The target is a reverse transcriptase zinc-binding domain-containing protein from Brachypodium distachyon.

Target sequence: MVVGNGSSTLFWEDRWMDGRAISKLAPALYQLISKRTCKSRNVNEALADQRWIRDIRGALGPVALWQYIQIRNLVRDVLLTDAADVLQIWI

Starting nanobody, numbered sequentially along the chain: QVQLQESGGGLVQAGGSLRLSCKASGITSPLNSVTWYRQAPGKERELVALILRSGRAGTVDSVKGRFTISRDNVQNTVYLEMNNLKPEDTAVYYCNADVPYSRPDYWGQGTQVTVSS

Predicted structure:
Amino acid sequence: MVVGNGSSTLFWEDRWMDGRAISKLAPALYQLISKRTCKSRNVNEALADQRWIRDIRGALGPVALWQYIQIRNLVRDVLLTDAADVLQIWI
Amino acid sequence: QVQLQESGGGLVQAGGSLRLSCKASGITSPLNSVTWYRQAPGKERELVALILRSGRAGTVDSVKGRFTISRDNVQNTVYLEMNNLKPEDTAVYYCNADVPYSRPDYWGQGTQVTVSS
């Protein structure tokens, strides 16, 4: 997915970070997110007031702690537009 | 303007305790997260502990069971309670904050912790 406004891209499970899903980049952190949230939280909602941080449920073990820092740093520079999200077809 | 001020460092004997504070000023909402780092002379800055806005927290293995991180949203202050201190804990301790509706990466100036044998 190429993110525009982020409203049709799932934050955790869609491959929107340079062709990779956050669930694959941060698997220990991903385990702290409810299944319902993983299937419904889009990028637009997740980045609004850093909502994705409040979706974390449970204590952060050492691996999840490091992964949190990595994801925070990756998503802080993401800029959303008014354009629709676009499915990117990799050849 | 957002500012972070660490305090509570000092000299302590091994086995002793210290409580560090990270007080935020110039904020309009509670911090999204606060992270404690430390840096010993000649070493890279290393992660110590994290607390989220919700109060959910974590520590690295080397300080697990000895360090506790907490927050007081009324005073906009995050605490690092350090128990059973060891000489290897000697470092400058920095707090780093993710501030809502601002740039996400603010640093304090640091506070020195020295643990003698």
């Amino acid at each position: 997915m190429v993110v525009g406004n982020g409203s049709s891209t799932l934050f955790w499970e869609d491959r929107w970070m340079d062709g990779r899903a956050i669930s694959k980049l941060a698997p220990a952190l991903y385990q702290l997110i409810s299944k319902r949230t993983c299937k419904s939280r889009n990028v637009n909602e997740a980045l609004a007031d850093q909502r994705w941080i409040r979706d974390i449920r449970g204590a952060l073990g050492p691996v999840a702690l490091w992964q949190y820092i990595q994801i925070r740093n990756l998503v802080r520079d993401v800029l959303l537009t008014d354009a629709a999200d676009v499915l990117q077809i990799w050849i | 303007q957002v500012q972070l001020q660490e305090s509570g460092g000092g000299l302590v004997q091994a086995g002793g305790s210290l409580r560090l504070s990270c007080k935020a000023s110039g904020i309009t909402s509670p911090l999204n997260s606060v992270t404690w780092y430390r840096q010993a002379p000649g070493k890279e800055r290393e992660l110590v502990a994290l607390i989220l806005r919700s109060g959910r927290a974590g520590t690295v293995d080397s300080v697990k069971g000895r360090f506790t991180i907490s927050r007081d949203n009324v005073q906009n202050t995050v605490y690092l309670e350090m128990n059973n201190l060891k000489p290897e804990d000697t470092a400058v301790y920095y707090c780093n904050a993710d501030v809502p509706y601002s740039r996400p990466d603010y640093w304090g100036q640091g506070t020195q912790v020295t643990v003698s044998s």

All structures and effects described here are computational predictions, judged at the binding interface rather than measured.

The first round changes the binder's aspartate 105 to serine, in CDR3, and is predicted to improve binding. Asp105 only grazes the target's Arg76, whereas serine hydrogen-bonds to the target's Arg72. The binder's Asn32 and Val99 also gain hydrogen bonds around the target's Asp49 and Gln50, which may outweigh a lost salt bridge at binder Arg53. Ser105 enters the working design.

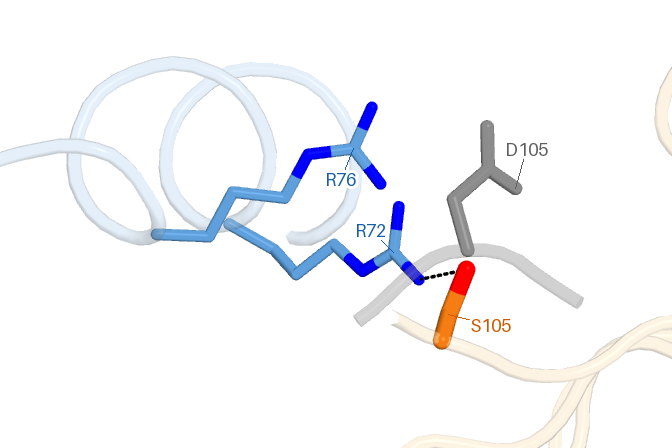
Aspartate 105 to serine near target Arg72 and Arg76, with the old side chain gray, the new one orange and target residues blue. Here and below, any dashes link polar atoms that lie close in one sampled model; the text follows the consensus of the predictions, so the two can differ.

Next comes aspartate 98 to threonine, also in CDR3, and the model finds the nanobody far less likely to bind. Asp98 forms a salt bridge with the target's Arg72, which neutral threonine cannot do. No reliable pose emerges, so blaming the missing bridge is an inference. Asp98 stays.

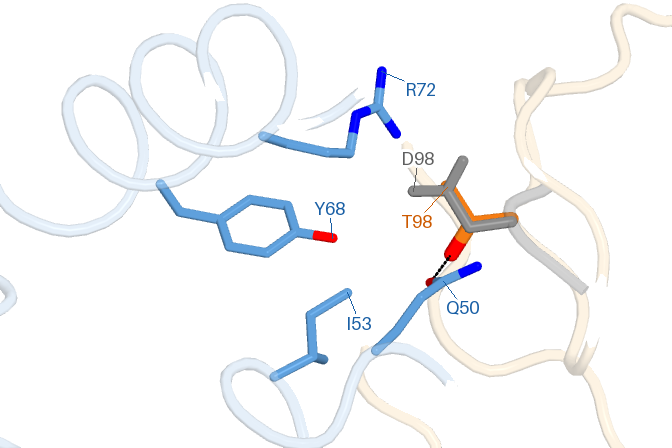
Aspartate 98 to threonine, with target Gln50, Ile53, Tyr68 and Arg72.

Changing CDR3's arginine 103 to glutamate is predicted to impair binding severely. Arg103 hydrogen-bonds to the target backbone at Arg76 and Val78, and glutamate reverses its charge and cannot donate such bonds. The model cannot place this variant with confidence, and the replacement is dropped.

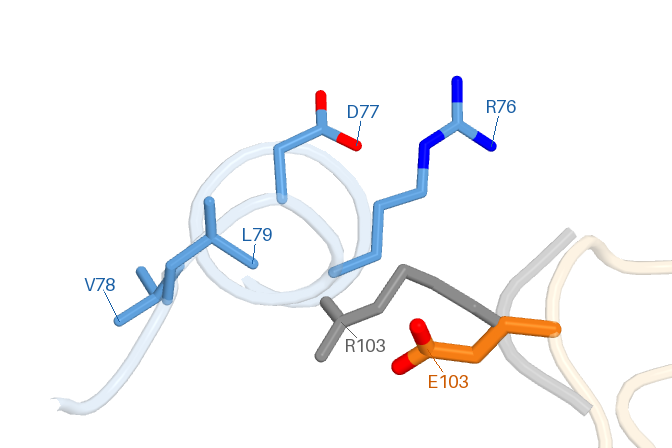
Arginine 103 to glutamate, with target Arg76, Asp77, Val78 and Leu79.

With tyrosine 101 to glycine, in CDR3, the nanobody is more likely to bind, by the model. Tyrosine rests against the target's Asp49, but its hydrogen bond to that residue comes from the backbone, so glycine keeps it. Binder Asn32 also gains contact with target Ile53. The ring appears dispensable, and a more flexible loop may settle better. Gly101 is carried forward.

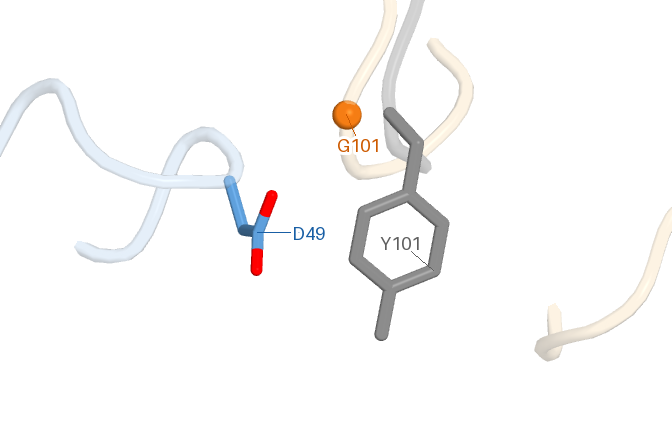
Tyrosine 101 to glycine, beside target Asp49.

In CDR2, arginine 53 to tryptophan is predicted to impair binding. Arg53 lies against the target's Arg54 despite their like charges. Tryptophan keeps that contact without the repulsion, and binder Asn32 gains a hydrogen bond to Arg54, but binder Arg103 loses contact with target Leu79. The local contacts do not explain the setback, and Arg53 remains.

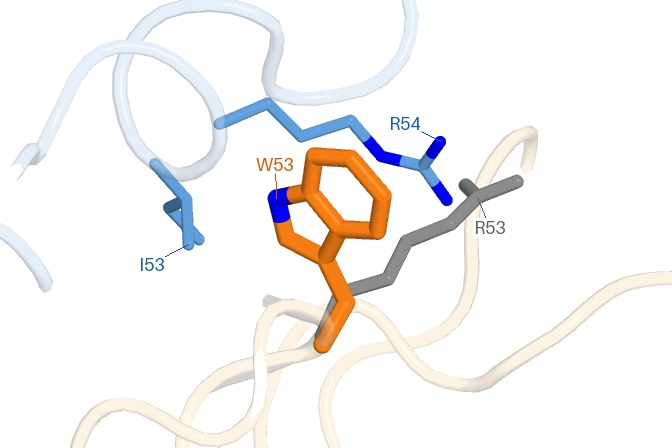
Arginine 53 to tryptophan, with target Ile53 and Arg54.

The next round pairs aspartate 98 to glutamate with serine 105 to arginine, and predicted binding is greatly impaired. Both original residues engage the target's Arg72. Glutamate keeps the charge but lengthens the side chain, while arginine puts positive charge near positive charge. No dependable pose results, neither replacement can be singled out, and both are discarded.

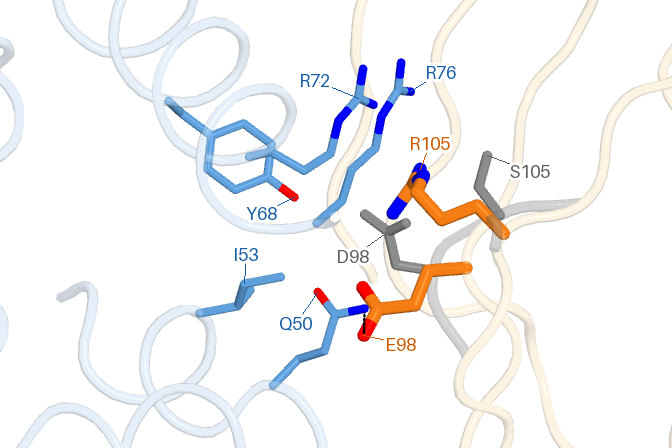
Aspartate 98 to glutamate and serine 105 to arginine, with target Gln50, Ile53, Tyr68, Arg72 and Arg76.

Arginine 53 to lysine leaves the nanobody much less likely to bind, by the model. Lysine retains the like charge near the target's Arg54 but loses the packing against it. Arginine's flat guanidinium group can stack on another, as can tryptophan's ring, which may be why lysine fares worst of the three. The working design keeps Arg53.

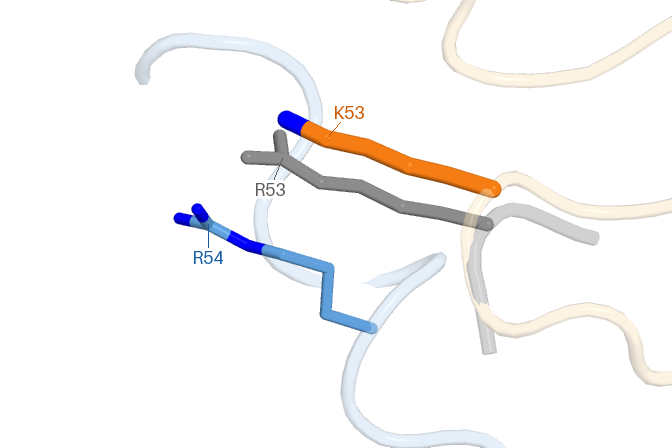
Arginine 53 to lysine, beside target Arg54.

For arginine 103 to lysine, predicted binding is essentially unchanged. In the current working design, Arg103 hydrogen-bonds to the backbone of target Arg76 and leans on Leu79, whereas lysine only brushes this stretch. Set beside the glutamate result, this suggests that charge matters more here than any particular contact. With nothing gained, Arg103 stays.

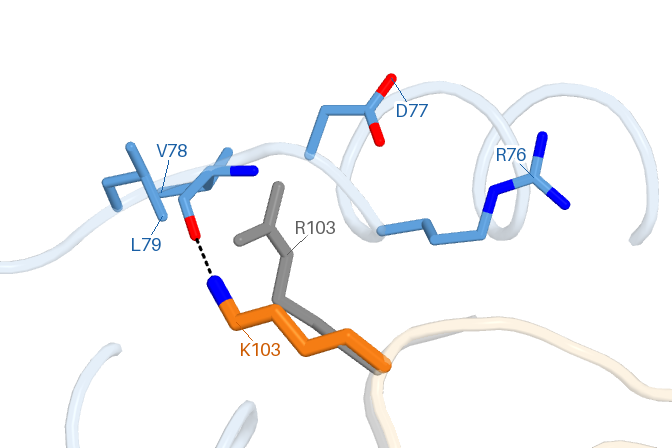
Arginine 103 to lysine, with target Arg76, Asp77, Val78 and Leu79.

Together, arginine 56 to methionine in CDR2 and serine 105 to arginine are predicted to impair binding sharply. Arg56 lies along the target's Arg57 and Gly58, while methionine touches only Gly58. Arg105 gives up serine's hydrogen bond to target Arg72 and finds no lasting partner. Repulsion from Arg72 is plausible, but the two effects cannot be separated, and neither replacement is kept.

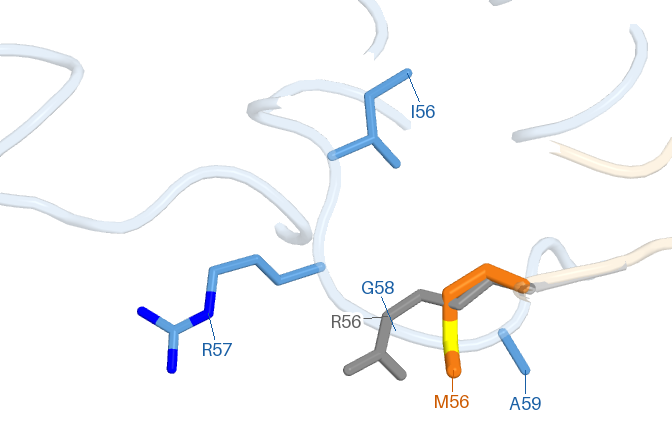
Arginine 56 to methionine, with target Ile56, Arg57, Gly58 and Ala59.

When the round is arginine 103 to aspartate, the model makes binding far less likely. Aspartate loses the backbone hydrogen bond to target Arg76 and the contact with Leu79, and binder Ala57 loses its backbone bond to target Leu60. Both acids fare badly where lysine is tolerated, so the position seems to favor positive charge. Arg103 is retained.

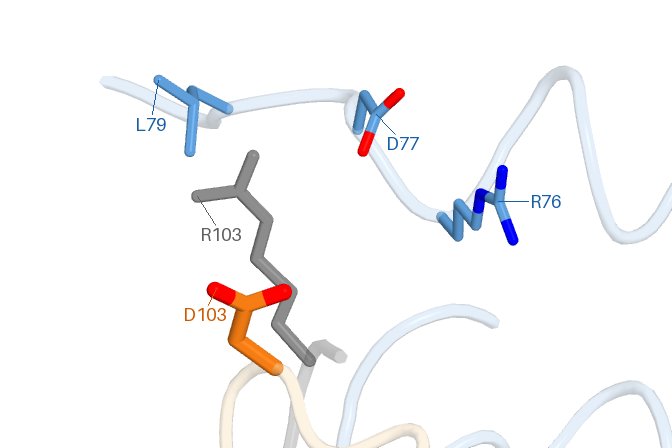
Arginine 103 to aspartate, with target Arg76, Asp77 and Leu79.

A large predicted impairment of binding follows from aspartate 98 to glutamine. Glutamine rests against the target's Ile53 and Arg72 but cannot form aspartate's salt bridge. The binder's Tyr37 gains a hydrogen bond to Arg72, while its Ser105 loses one. As with threonine, a neutral side chain seems a poor substitute for the charge, so Asp98 stays.

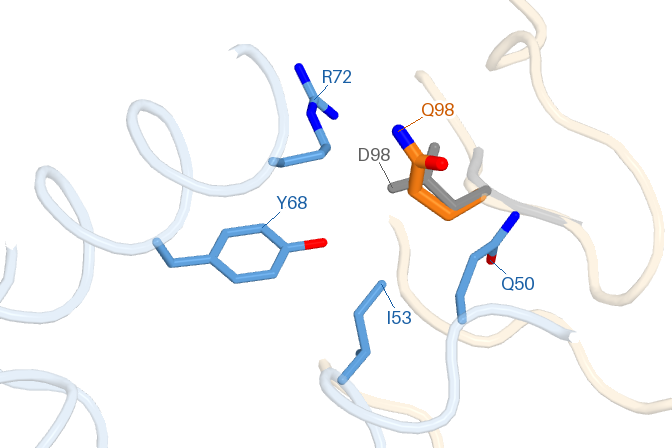
Aspartate 98 to glutamine, with target Gln50, Ile53, Tyr68 and Arg72.

In CDR1, asparagine 32 to arginine makes the nanobody far less likely to bind, by the model. Asn32 hydrogen-bonds to the target's Asp49 backbone and Gln50, and nestles against Ile53. A long, charged side chain may not fit this niche, though the lack of a trustworthy pose leaves that uncertain. The replacement is set aside.

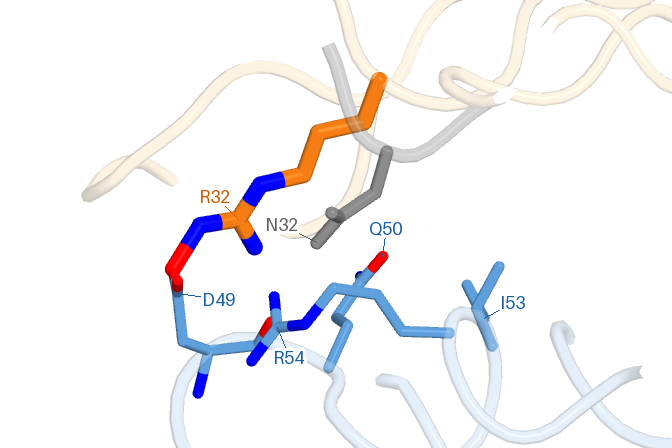
Asparagine 32 to arginine, with target Asp49, Gln50, Ile53 and Arg54.

Two CDR2 replacements, arginine 56 to lysine and alanine 57 to isoleucine, are jointly predicted to improve binding. Lysine keeps arginine's contact with target Gly58 but not with Arg57, and isoleucine keeps alanine's backbone hydrogen bond to target Leu60. Branched isoleucine favors an extended backbone and might steady that pairing, but the contacts show no clear cause, and neither replacement can take the credit alone. Both join the working design.

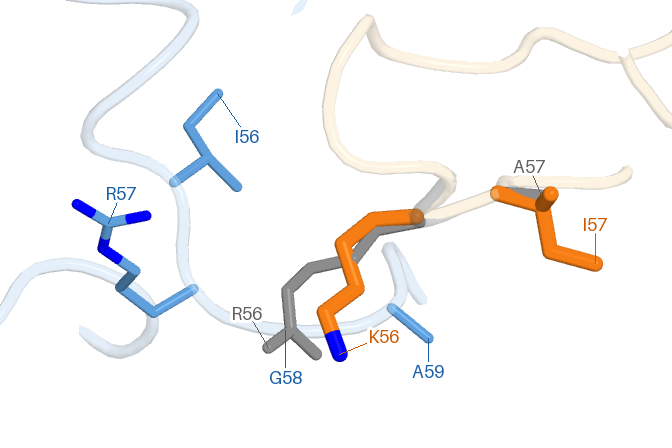
Arginine 56 to lysine and alanine 57 to isoleucine, with target Ile56, Arg57, Gly58 and Ala59.

On this updated design, arginine 53 to tryptophan is again predicted to impair binding. Tryptophan rests on the target's Arg54 as arginine does, and the binder's Asn32, Leu50 and Asp98 all gain contacts. More contacts need not mean a better interface, and these leave the outcome unexplained. Arg53 stays.

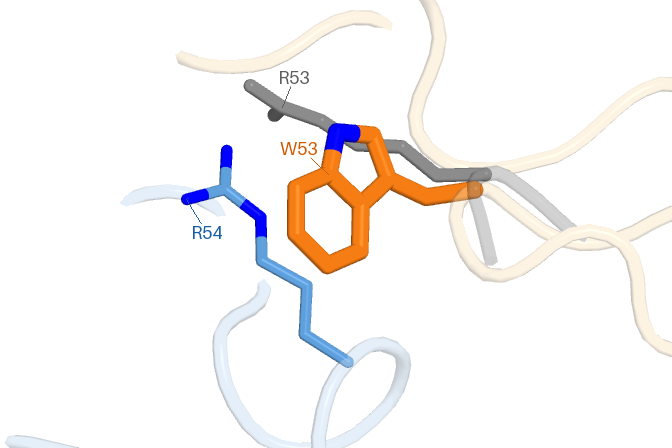
Arginine 53 to tryptophan, beside target Arg54.

Combining serine 29 to glutamate, in CDR1, with arginine 53 to tryptophan makes binding less likely, by the model. Position 29 has no stable target contact either way, and tryptophan again lies against target Arg54. Some contacts are gained elsewhere, but others go, including binder Ser105's hydrogen bond to target Arg72. Glutamate offers no evident rescue, and the pair is dropped.

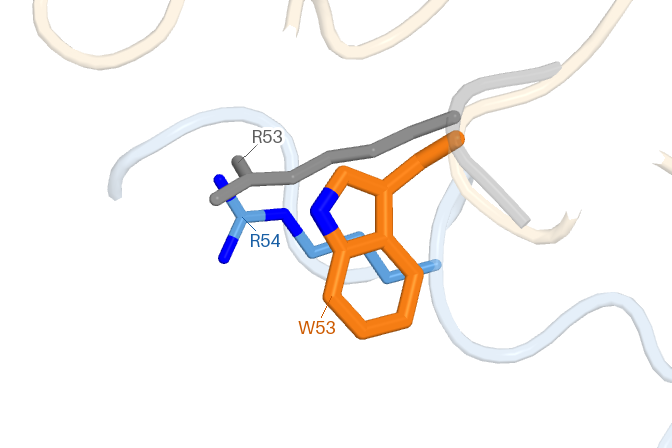
Arginine 53 to tryptophan, shown with target Arg54.

Asparagine 32 to tyrosine is predicted to impair binding heavily. Tyrosine hydrogen-bonds to the target's Asp49, but only rests against Gln50 and loses asparagine's contact with Ile53. The binder's Val99 also loses its backbone bond to Gln50. As with arginine, bulk probably disturbs a compact polar network, and Asn32 is kept.

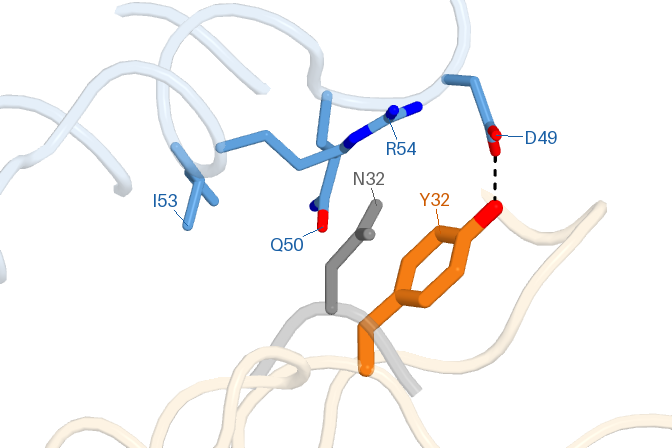
Asparagine 32 to tyrosine, with target Asp49, Gln50, Ile53 and Arg54.

Reverting serine 105 to aspartate makes the nanobody less likely to bind, by the model. Aspartate now forms a salt bridge with the target's Arg72 in place of serine's hydrogen bond, but the binder's Asn32, Val99 and Ser102 all lose hydrogen bonds to target Gln50. Echoing the first round, serine seems to let CDR3 sit better against Gln50, and it stays.

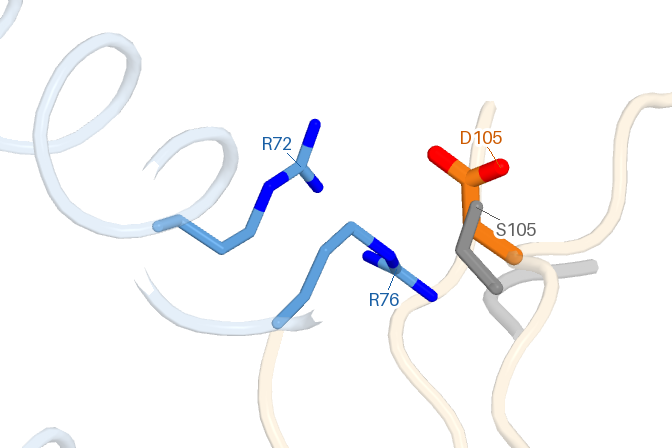
Serine 105 to aspartate, with target Arg72 and Arg76.

In CDR2, isoleucine 57 to aspartate with glycine 58 to tyrosine is predicted to impair binding greatly. Where glycine hardly reaches the target, tyrosine spreads across its Leu60, Gly61, Pro62 and Leu65. However, Asp57 loses the backbone bond to Leu60, and the binder's Leu47 and Leu52 lose hydrophobic contacts. A buried charge or a crowding ring could be responsible, and neither is kept.

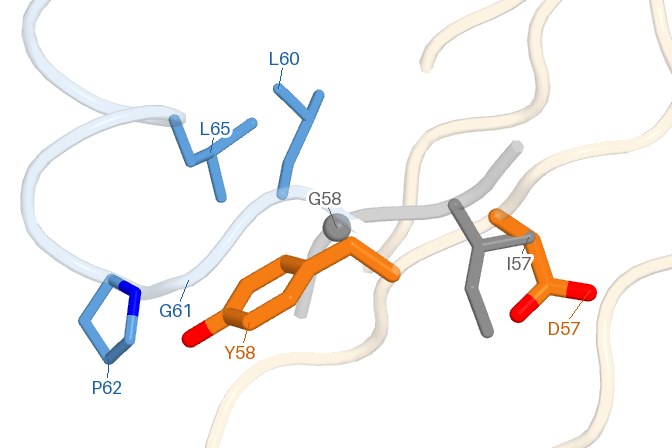
Isoleucine 57 to aspartate and glycine 58 to tyrosine, with target Leu60, Gly61, Pro62 and Leu65.

The best design overall carries arginine 56 to lysine, alanine 57 to isoleucine, tyrosine 101 to glycine and serine at 105 in place of aspartate. Its interface is modelled with confidence, and it is predicted to bind far better than the starting nanobody.

Final sequence: QVQLQESGGGLVQAGGSLRLSCKASGITSPLNSVTWYRQAPGKERELVALILRSGKIGTVDSVKGRFTISRDNVQNTVYLEMNNLKPEDTAVYYCNADVPGSRPSYWGQGTQVTVSS

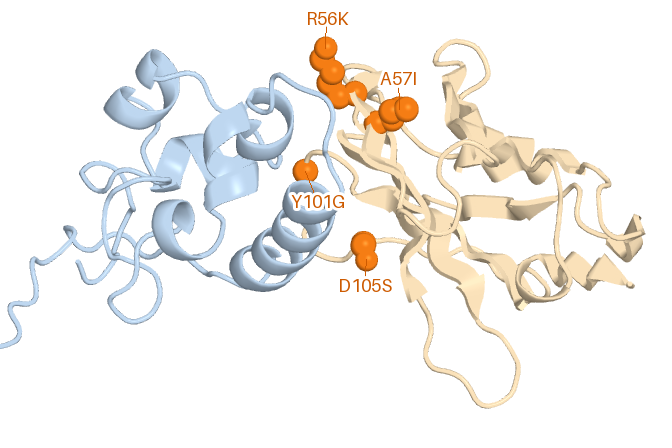
The final complex, with the target pale blue, the binder pale orange and side chains that differ from the start as orange spheres.

The predictions favor a binder that meets the target's Arg72 with a short acid at position 98, supported by neutral hydrogen bonds from Asn96 and Ser105. At the target's Asp49 and Gln50, they favor compact Asn32 and backbone bonds from CDR3, with glycine at 101. The binder's Leu47, Leu50 and Leu52, never varied, cover the hydrophobic patch of target Ile56, Leu60, Leu65, Tyr68 and Ile69. Beside them, the favored Lys56 and Ile57 pair preserves the backbone bond to Leu60. Binder position 53 does best with arginine, and 103 with arginine or lysine.

The predictions argue against bulk at binder position 32, neutral side chains at 98, acids at 103 or 105, and lysine or tryptophan at 53. Arginine at 105, glutamate at 98, methionine at 56, aspartate at 57 and tyrosine at 58 also warrant caution, although each was tested only as part of a pair.